Engineer: A tyrosine on one strand of the target lies against a leucine and a glutamate of our 89-residue minibinder. The target is a DUF4468 domain-containing protein from Weeksellaceae.

Target sequence: MKNYLLMICFMTSILTFAQKIQVLSGNTDFLKDQKEINVQLLFDDVKFYDENKTETEYLEKREKDVLDNPKRGENYWKQWLADWNENRNVTFLDKFIKGTTKSKKLNFVKNPAAKYTLIINSEWIYPGYHAGIVVEPAKLSTTLNFVETANPSNILLSIKSDKVKGTSGKNDFVMEYGRIASAYESTGKLLGKELK

Starting binder: EGEPLDLNKREQKDVVKFLKKMREKNDKDFAIALKGFVEYLEESNPKKYRDFIKELLRLAEEFLEKNPNSPQYKEVEELAKRLKELLKE

The predicted pose of the binder on its target:
């Protein structure tokens, strides 16, 4: 495992690529004996768009956009918000997990009894758009911290993903939460590849 | 039931750039893309998009002037009329 980190650093120094995913600190030694990793998705400090809107500001803008449209109203907004909350609380994490399944080494699960937890810190979201035949994918930046479940201040491996495009899976690209779900799925794929 | 998002100013500029590229490459693709944005604007609050609608109208009118024999001429002409109608609101 130490040799993988040295090999990665050496290869990265020779090949100057714009990497969507990179190790910030730590190594994978603790994963050697583990089959299951708990997973948790957080939005505590997430920002939206180039303006870095907070989630509250983003949702207020969405509410205003919907209610100011004369062809929409409170029933549309209530349904949109319900769908946003279902995606935020369930689907985004499920899609991330689905993305990781290409890796046979690690099984990411919702199991708080596992020794280690992956904390997915959602840092920045561009929701993309859909207009006519044009779909602009969502983009997602995260910090992915592997911690001890019993002591989450102990970060054993920290990985950054940067502006990962949501191009994966069968997701509803007409709706922003569908495009964002695809960005979580794509991020899970990149993590699975990184940890091969 | 469309996307609830407003396109911001940067996204509006990106759409104009995209439509210019389509217009350079293929008349049919330009007409299809322009139709999609006209429909988007008709389902939105077009008063928020007055400058954007004017830009799309300019692109359509330039197409009509430069491509009088295009198989897409009549469709783009109709789309220009729909954009003008949106500006009256």

Analyst: That tyrosine is Y129, with the target's nonpolar A131, I133 and V134 nearby and a charged stretch running from K61 to R72. Every structure and outcome here is computed, not measured. Each mutant is made from and compared with the incumbent, the best design so far.

Engineer: Does D6G/L7E improve binding, or is it a liability?

Analyst: It's a predicted liability. In the start, binder D6 forms a salt bridge with target K61, and binder L7 rests on target Y129. The mutant has no reliable pose, so I can only infer that losing the bridge or placing a charge against the ring hurts.

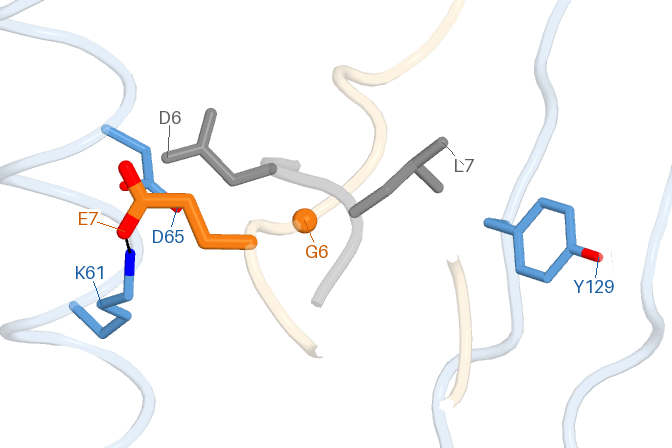
D6G/L7E, with old side chains in gray, new ones in orange, and target K61, D65 and Y129 in blue. These views use one predicted model apiece and draw its polar contacts as dashes; only those that persist from model to model count as bonds in the text.

Engineer: Does V15L/N45E cost us anything in binding?

Analyst: No cost; predicted binding holds. The longer leucine reaches target Y129 and V134, while the glutamate gives up a hydrogen bond to the backbone of target D68 and sits near its negative charge. The effects may cancel, and the start stays the incumbent.

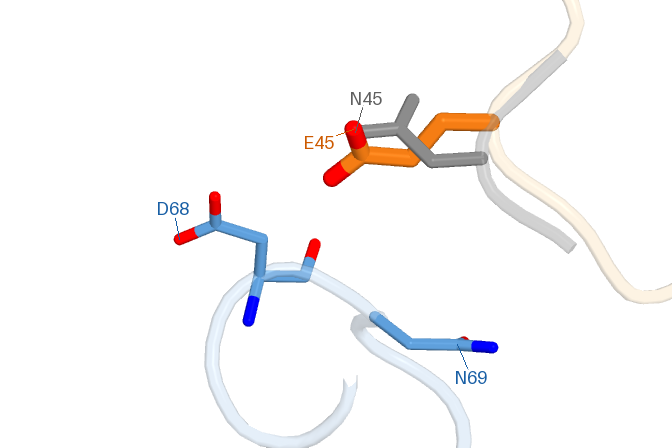
N45E beside target D68 and N69.

Engineer: Explain what G2E/N45K does to binding.

Analyst: It impairs predicted binding. The backbone of binder G2 normally hydrogen-bonds to target R72 and Y76, and binder N45 bonds to target D68. The mutant cannot be placed with confidence, leaving the responsible substitution unclear.

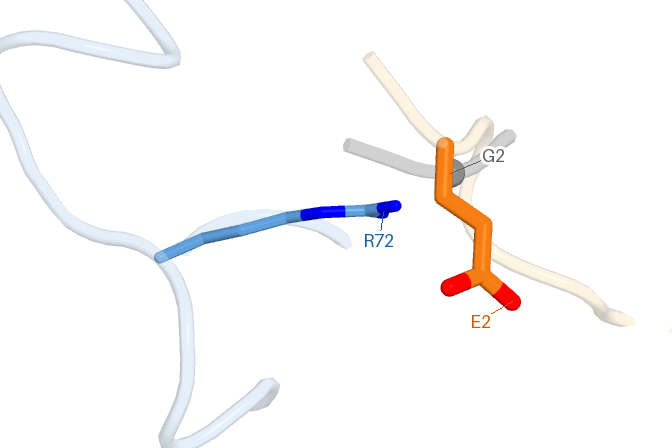
G2E beside target R72.

Engineer: Is G2D/R10K an improvement or a liability?

Analyst: Neither; it's predicted to be neutral. The aspartate trades glycine's backbone hydrogen bonds for contact with target Y76 and M175. The lysine only grazes target D50, where arginine makes a salt bridge. Neither original interaction appears essential, and we keep the start.

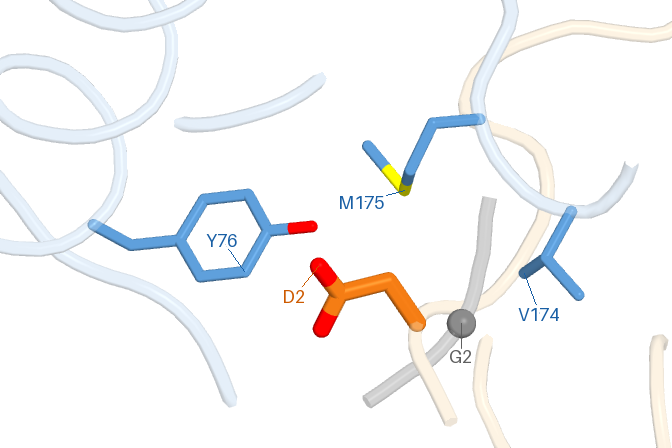
G2D near target Y76, V174 and M175, with the old binder laid onto the new pose.

Engineer: Do we lose any binding with L7Y/A33F?

Analyst: Yes, predicted binding falls. Binder L7 lies against target Y129, and binder A33 just reaches target I133. Aromatic rings may crowd either spot, but there is no dependable mutant pose to show it.

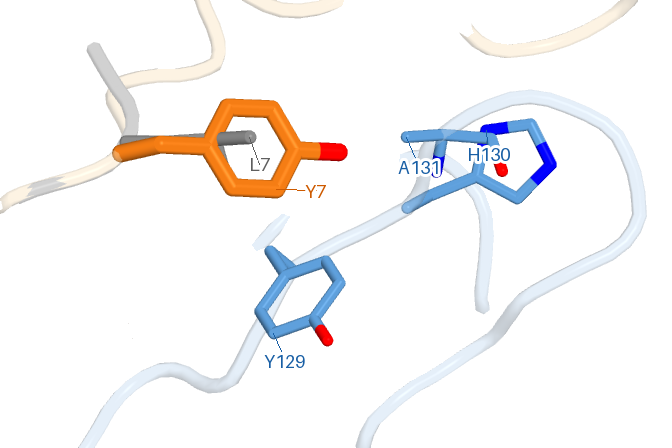
L7Y near target Y129, H130 and A131, with the mutant laid onto the earlier design's pose.

Engineer: What does E3Y/D6F do to binding?

Analyst: It greatly enhances predicted binding and becomes the incumbent. Binder E3 and D6 form salt bridges with target R179 and K61, but also sit near the target's acidic E176 and D65. In a shifted pose, the new tyrosine meets target M175 and the phenylalanine lies along target R62 and D65. Relieving repulsion and adding packing plausibly outweigh the lost bridges, though neither substitution is tested alone.

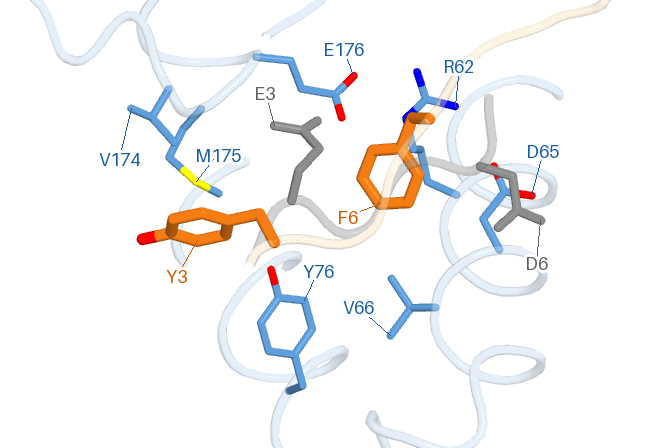
E3Y/D6F among target R62, D65, M175 and E176.

Engineer: Does D14P/F18Y help binding or hurt it?

Analyst: It's predicted to hurt badly. Binder position 14 has no lasting target contact before or after, and the ring at 18 keeps target V134 while losing target F10. The contacts explain little. Proline may disrupt the binder's first helix, since it cannot donate a backbone hydrogen bond.

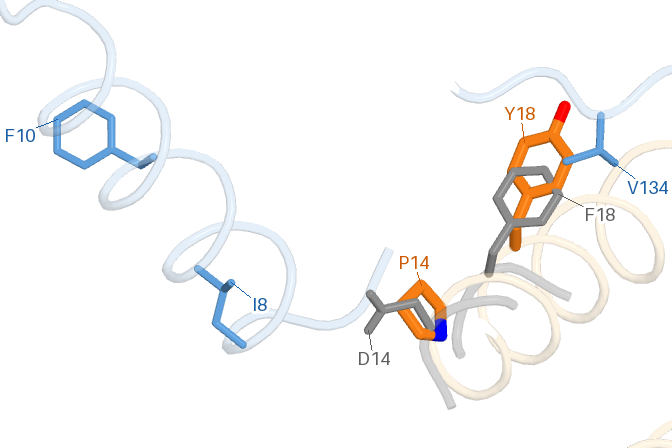
D14P/F18Y with target I8, F10 and V134.

Engineer: Is there a binding cost to I32V/G36W?

Analyst: Yes, modelled binding weakens. Binder position 32 still touches target I133, and tryptophan covers target A131 and G132, which glycine hardly reaches. But the pose moves, and binder E42 and N45 lose hydrogen bonds to target K71 and D68. The bulky ring may push the binder out of register.

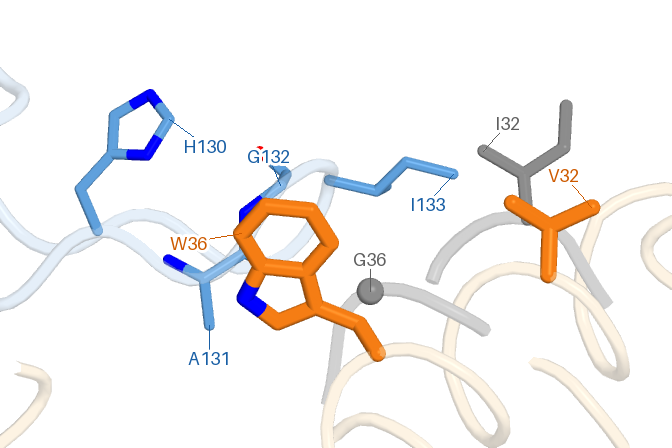
I32V/G36W beside target H130, A131, G132 and I133.

Engineer: Explain the effect of L7M.

Analyst: It sharply impairs predicted binding. Both leucine and methionine sit against target Y129, so the contacts don't account for the drop. As a lone substitution, it shows that binder position 7 is sensitive, perhaps because branched leucine fits the ring better than a more flexible chain.

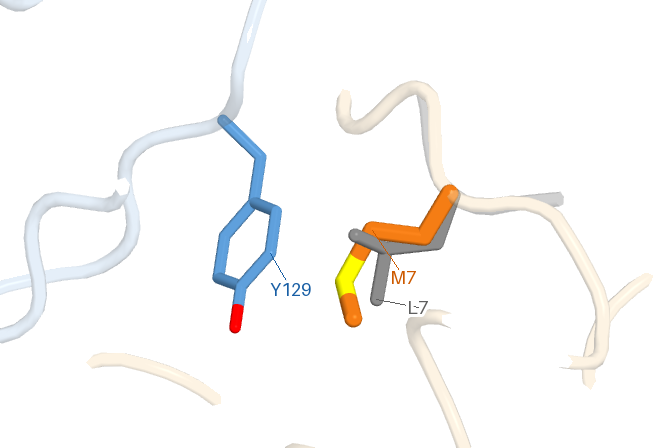
L7M beside target Y129.

Engineer: Does F37V improve binding, or is it a liability?

Analyst: It improves predicted binding by a wide margin and joins the incumbent. Phenylalanine in the binder's second helix presses on target A131 and V134, whereas valine only brushes them. The pose shifts: binder P4 reaches target M175, binder L5 reaches target A131, and binder R10 bonds to target Y126, although binder E42 releases target K71. I infer that the smaller side chain lets the rest settle better.

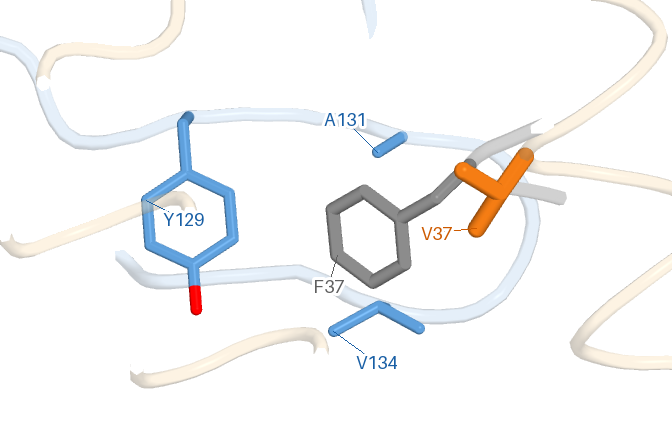
F37V near target Y129, A131 and V134.

Engineer: Does Y3P/M22I cost us anything?

Analyst: No, computed binding holds, and the incumbent stays. In the current pose, either tyrosine or proline at binder position 3 touches target V174 and makes a backbone hydrogen bond to target R72, so the aromatic ring seems dispensable. Neither residue at binder position 22 makes steady contact.

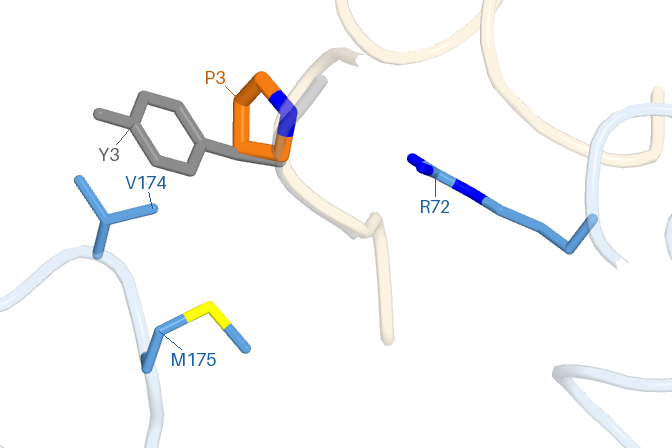
Y3P with target R72, V174 and M175.

Engineer: How does E11D/N45Y affect binding?

Analyst: It severely impairs predicted binding. The shorter aspartate keeps the hydrogen bond to target Y126 but no longer lies against that ring. The tyrosine touches target D68, but loses asparagine's bond to that backbone and its contact with target N69 and P70. Binder R10 and S44 also lose hydrogen bonds, so either substitution could be responsible.

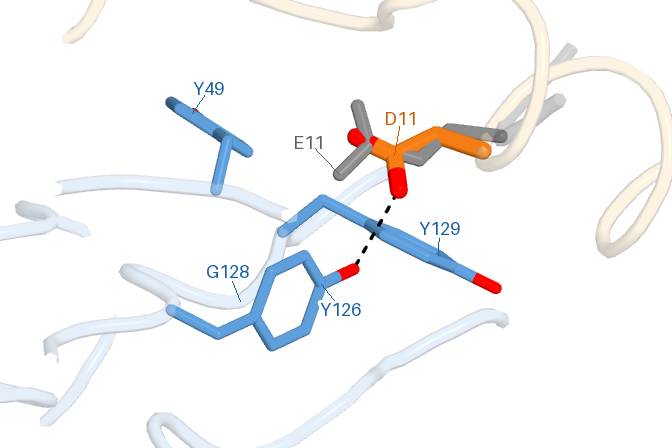
E11D among target Y49, Y126, G128 and Y129.

Engineer: Is E11I/D14V a gain or a liability?

Analyst: It's a large predicted liability. Binder E11 hydrogen-bonds to target Y126 and nestles against both that ring and target Y129, which binder D14 skims. Isoleucine cannot make that bond, a possible cause, but the mutant's pose is too uncertain to interpret.

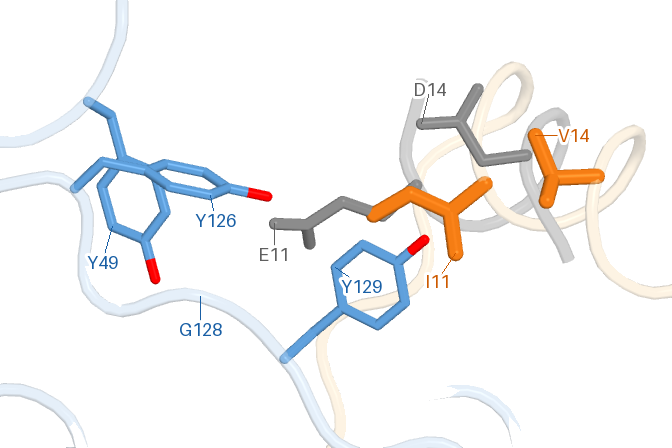
E11I/D14V among target Y49, Y126, G128 and Y129.

Engineer: Do we give up any binding with Y3P/L7P?

Analyst: Yes, much of the predicted binding is lost. Proline at 7 still meets target Y129 and adds A131, but the loop's contacts rearrange: binder L5 leaves target A131 and binder F6 leaves target R62. Since Y3P is tolerated alongside M22I, L7P is the likelier cause, perhaps by constraining the backbone.

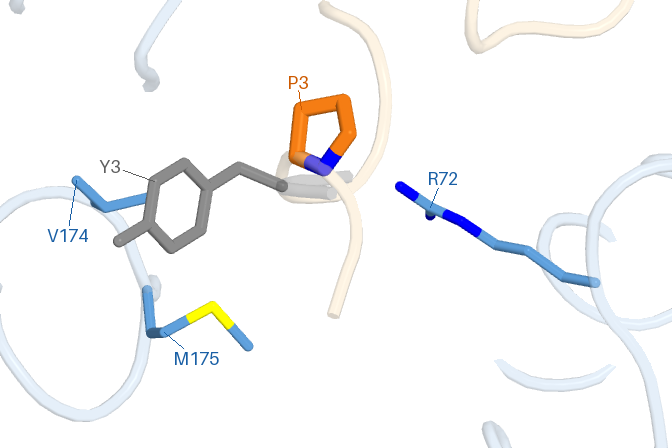
Y3P near target R72, V174 and M175.

Engineer: Explain what F18R/D29I does.

Analyst: It enhances predicted binding, and both substitutions carry forward. Arginine keeps phenylalanine's contact with target V134 and adds hydrogen bonds to target Y129 and the V135 backbone. Isoleucine lightly touches target I133, where aspartate has no steady partner. Binder D14 also bonds to target Y129, and binder M22 reaches target V134. Either substitution, or both, may supply the gain.

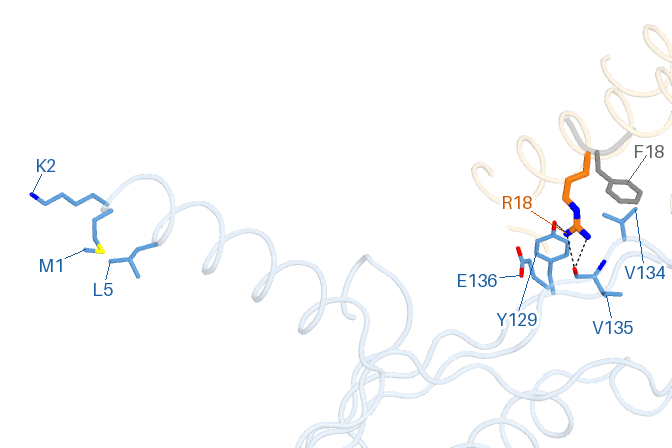
F18R with target Y129, V134, V135 and E136.

Engineer: Does R10L/N45V improve binding, or set it back?

Analyst: It sets predicted binding back. Binder R10 is only marginally in touch with target D50 and Y126, and leucine holds no contact. Valine keeps target N69 but loses P70 and the bond to the D68 backbone. That loss may matter, although V15L/N45E tolerates losing the same bond.

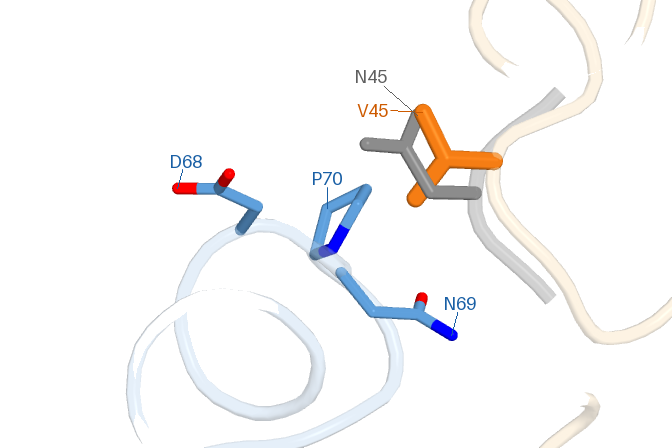
N45V beside target D68, N69 and P70.

Engineer: Does R18A/L86F cost us any binding?

Analyst: No cost is predicted, and the incumbent stays. Alanine still touches target V134 without arginine's hydrogen bonds, while binder position 86 loses a faint contact with target K71. Those bonds therefore look dispensable, which cautions against crediting them for the F18R/D29I gain.

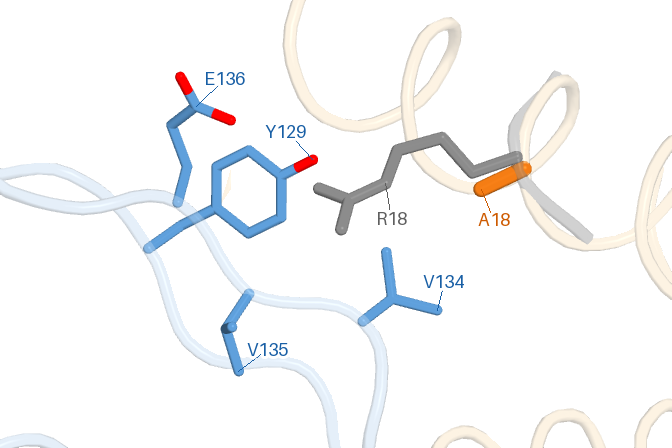
R18A with target Y129, V134, V135 and E136.

Engineer: Which design ranks highest overall?

Analyst: The one carrying E3Y/D6F/F18R/D29I/F37V. Its predicted binding is far better than the start's, and its interface is modelled with confidence.

Final binder: EGYPLFLNKREQKDVVKRLKKMREKNDKIFAIALKGVVEYLEESNPKKYRDFIKELLRLAEEFLEKNPNSPQYKEVEELAKRLKELLKE

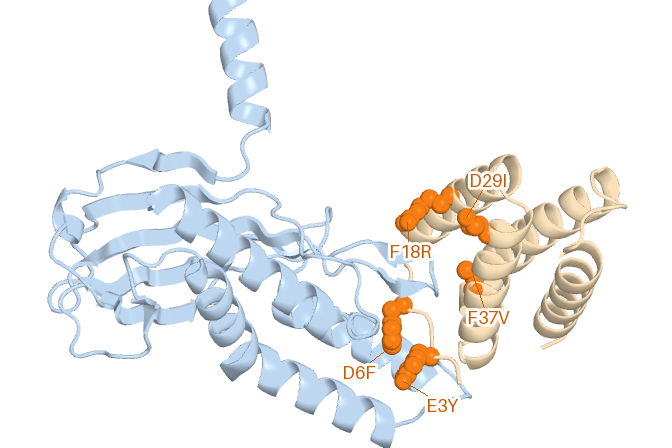
The final complex, with the target in pale blue, the binder in pale orange, and side chains that differ from the start as orange spheres.

Engineer: What does this target want from a binder?

Analyst: The predictions favor leucine at binder position 7 against target Y129, and glutamate at 11 spanning target Y126 and Y129. They prefer compact valine to phenylalanine at 37, beside target A131. The evidence is cleanest at 7 and 37, where single substitutions isolate the effect.

Paired substitutions suggest uncharged residues at binder positions 3 and 6: tyrosine or proline by target V174, and phenylalanine along target R62, D65 and V66. Asparagine at binder position 45 suits the target's D68 to P70 segment. Binder position 18 meets target V134 as either arginine or alanine, while binder I32 and A33 cover target I133.

The predictions argue against replacing binder L7, even with methionine. More tentatively, they disfavor shortening binder E11 or making it nonpolar, proline in the first helix, tryptophan at 36, and acidic side chains facing target D65 and E176.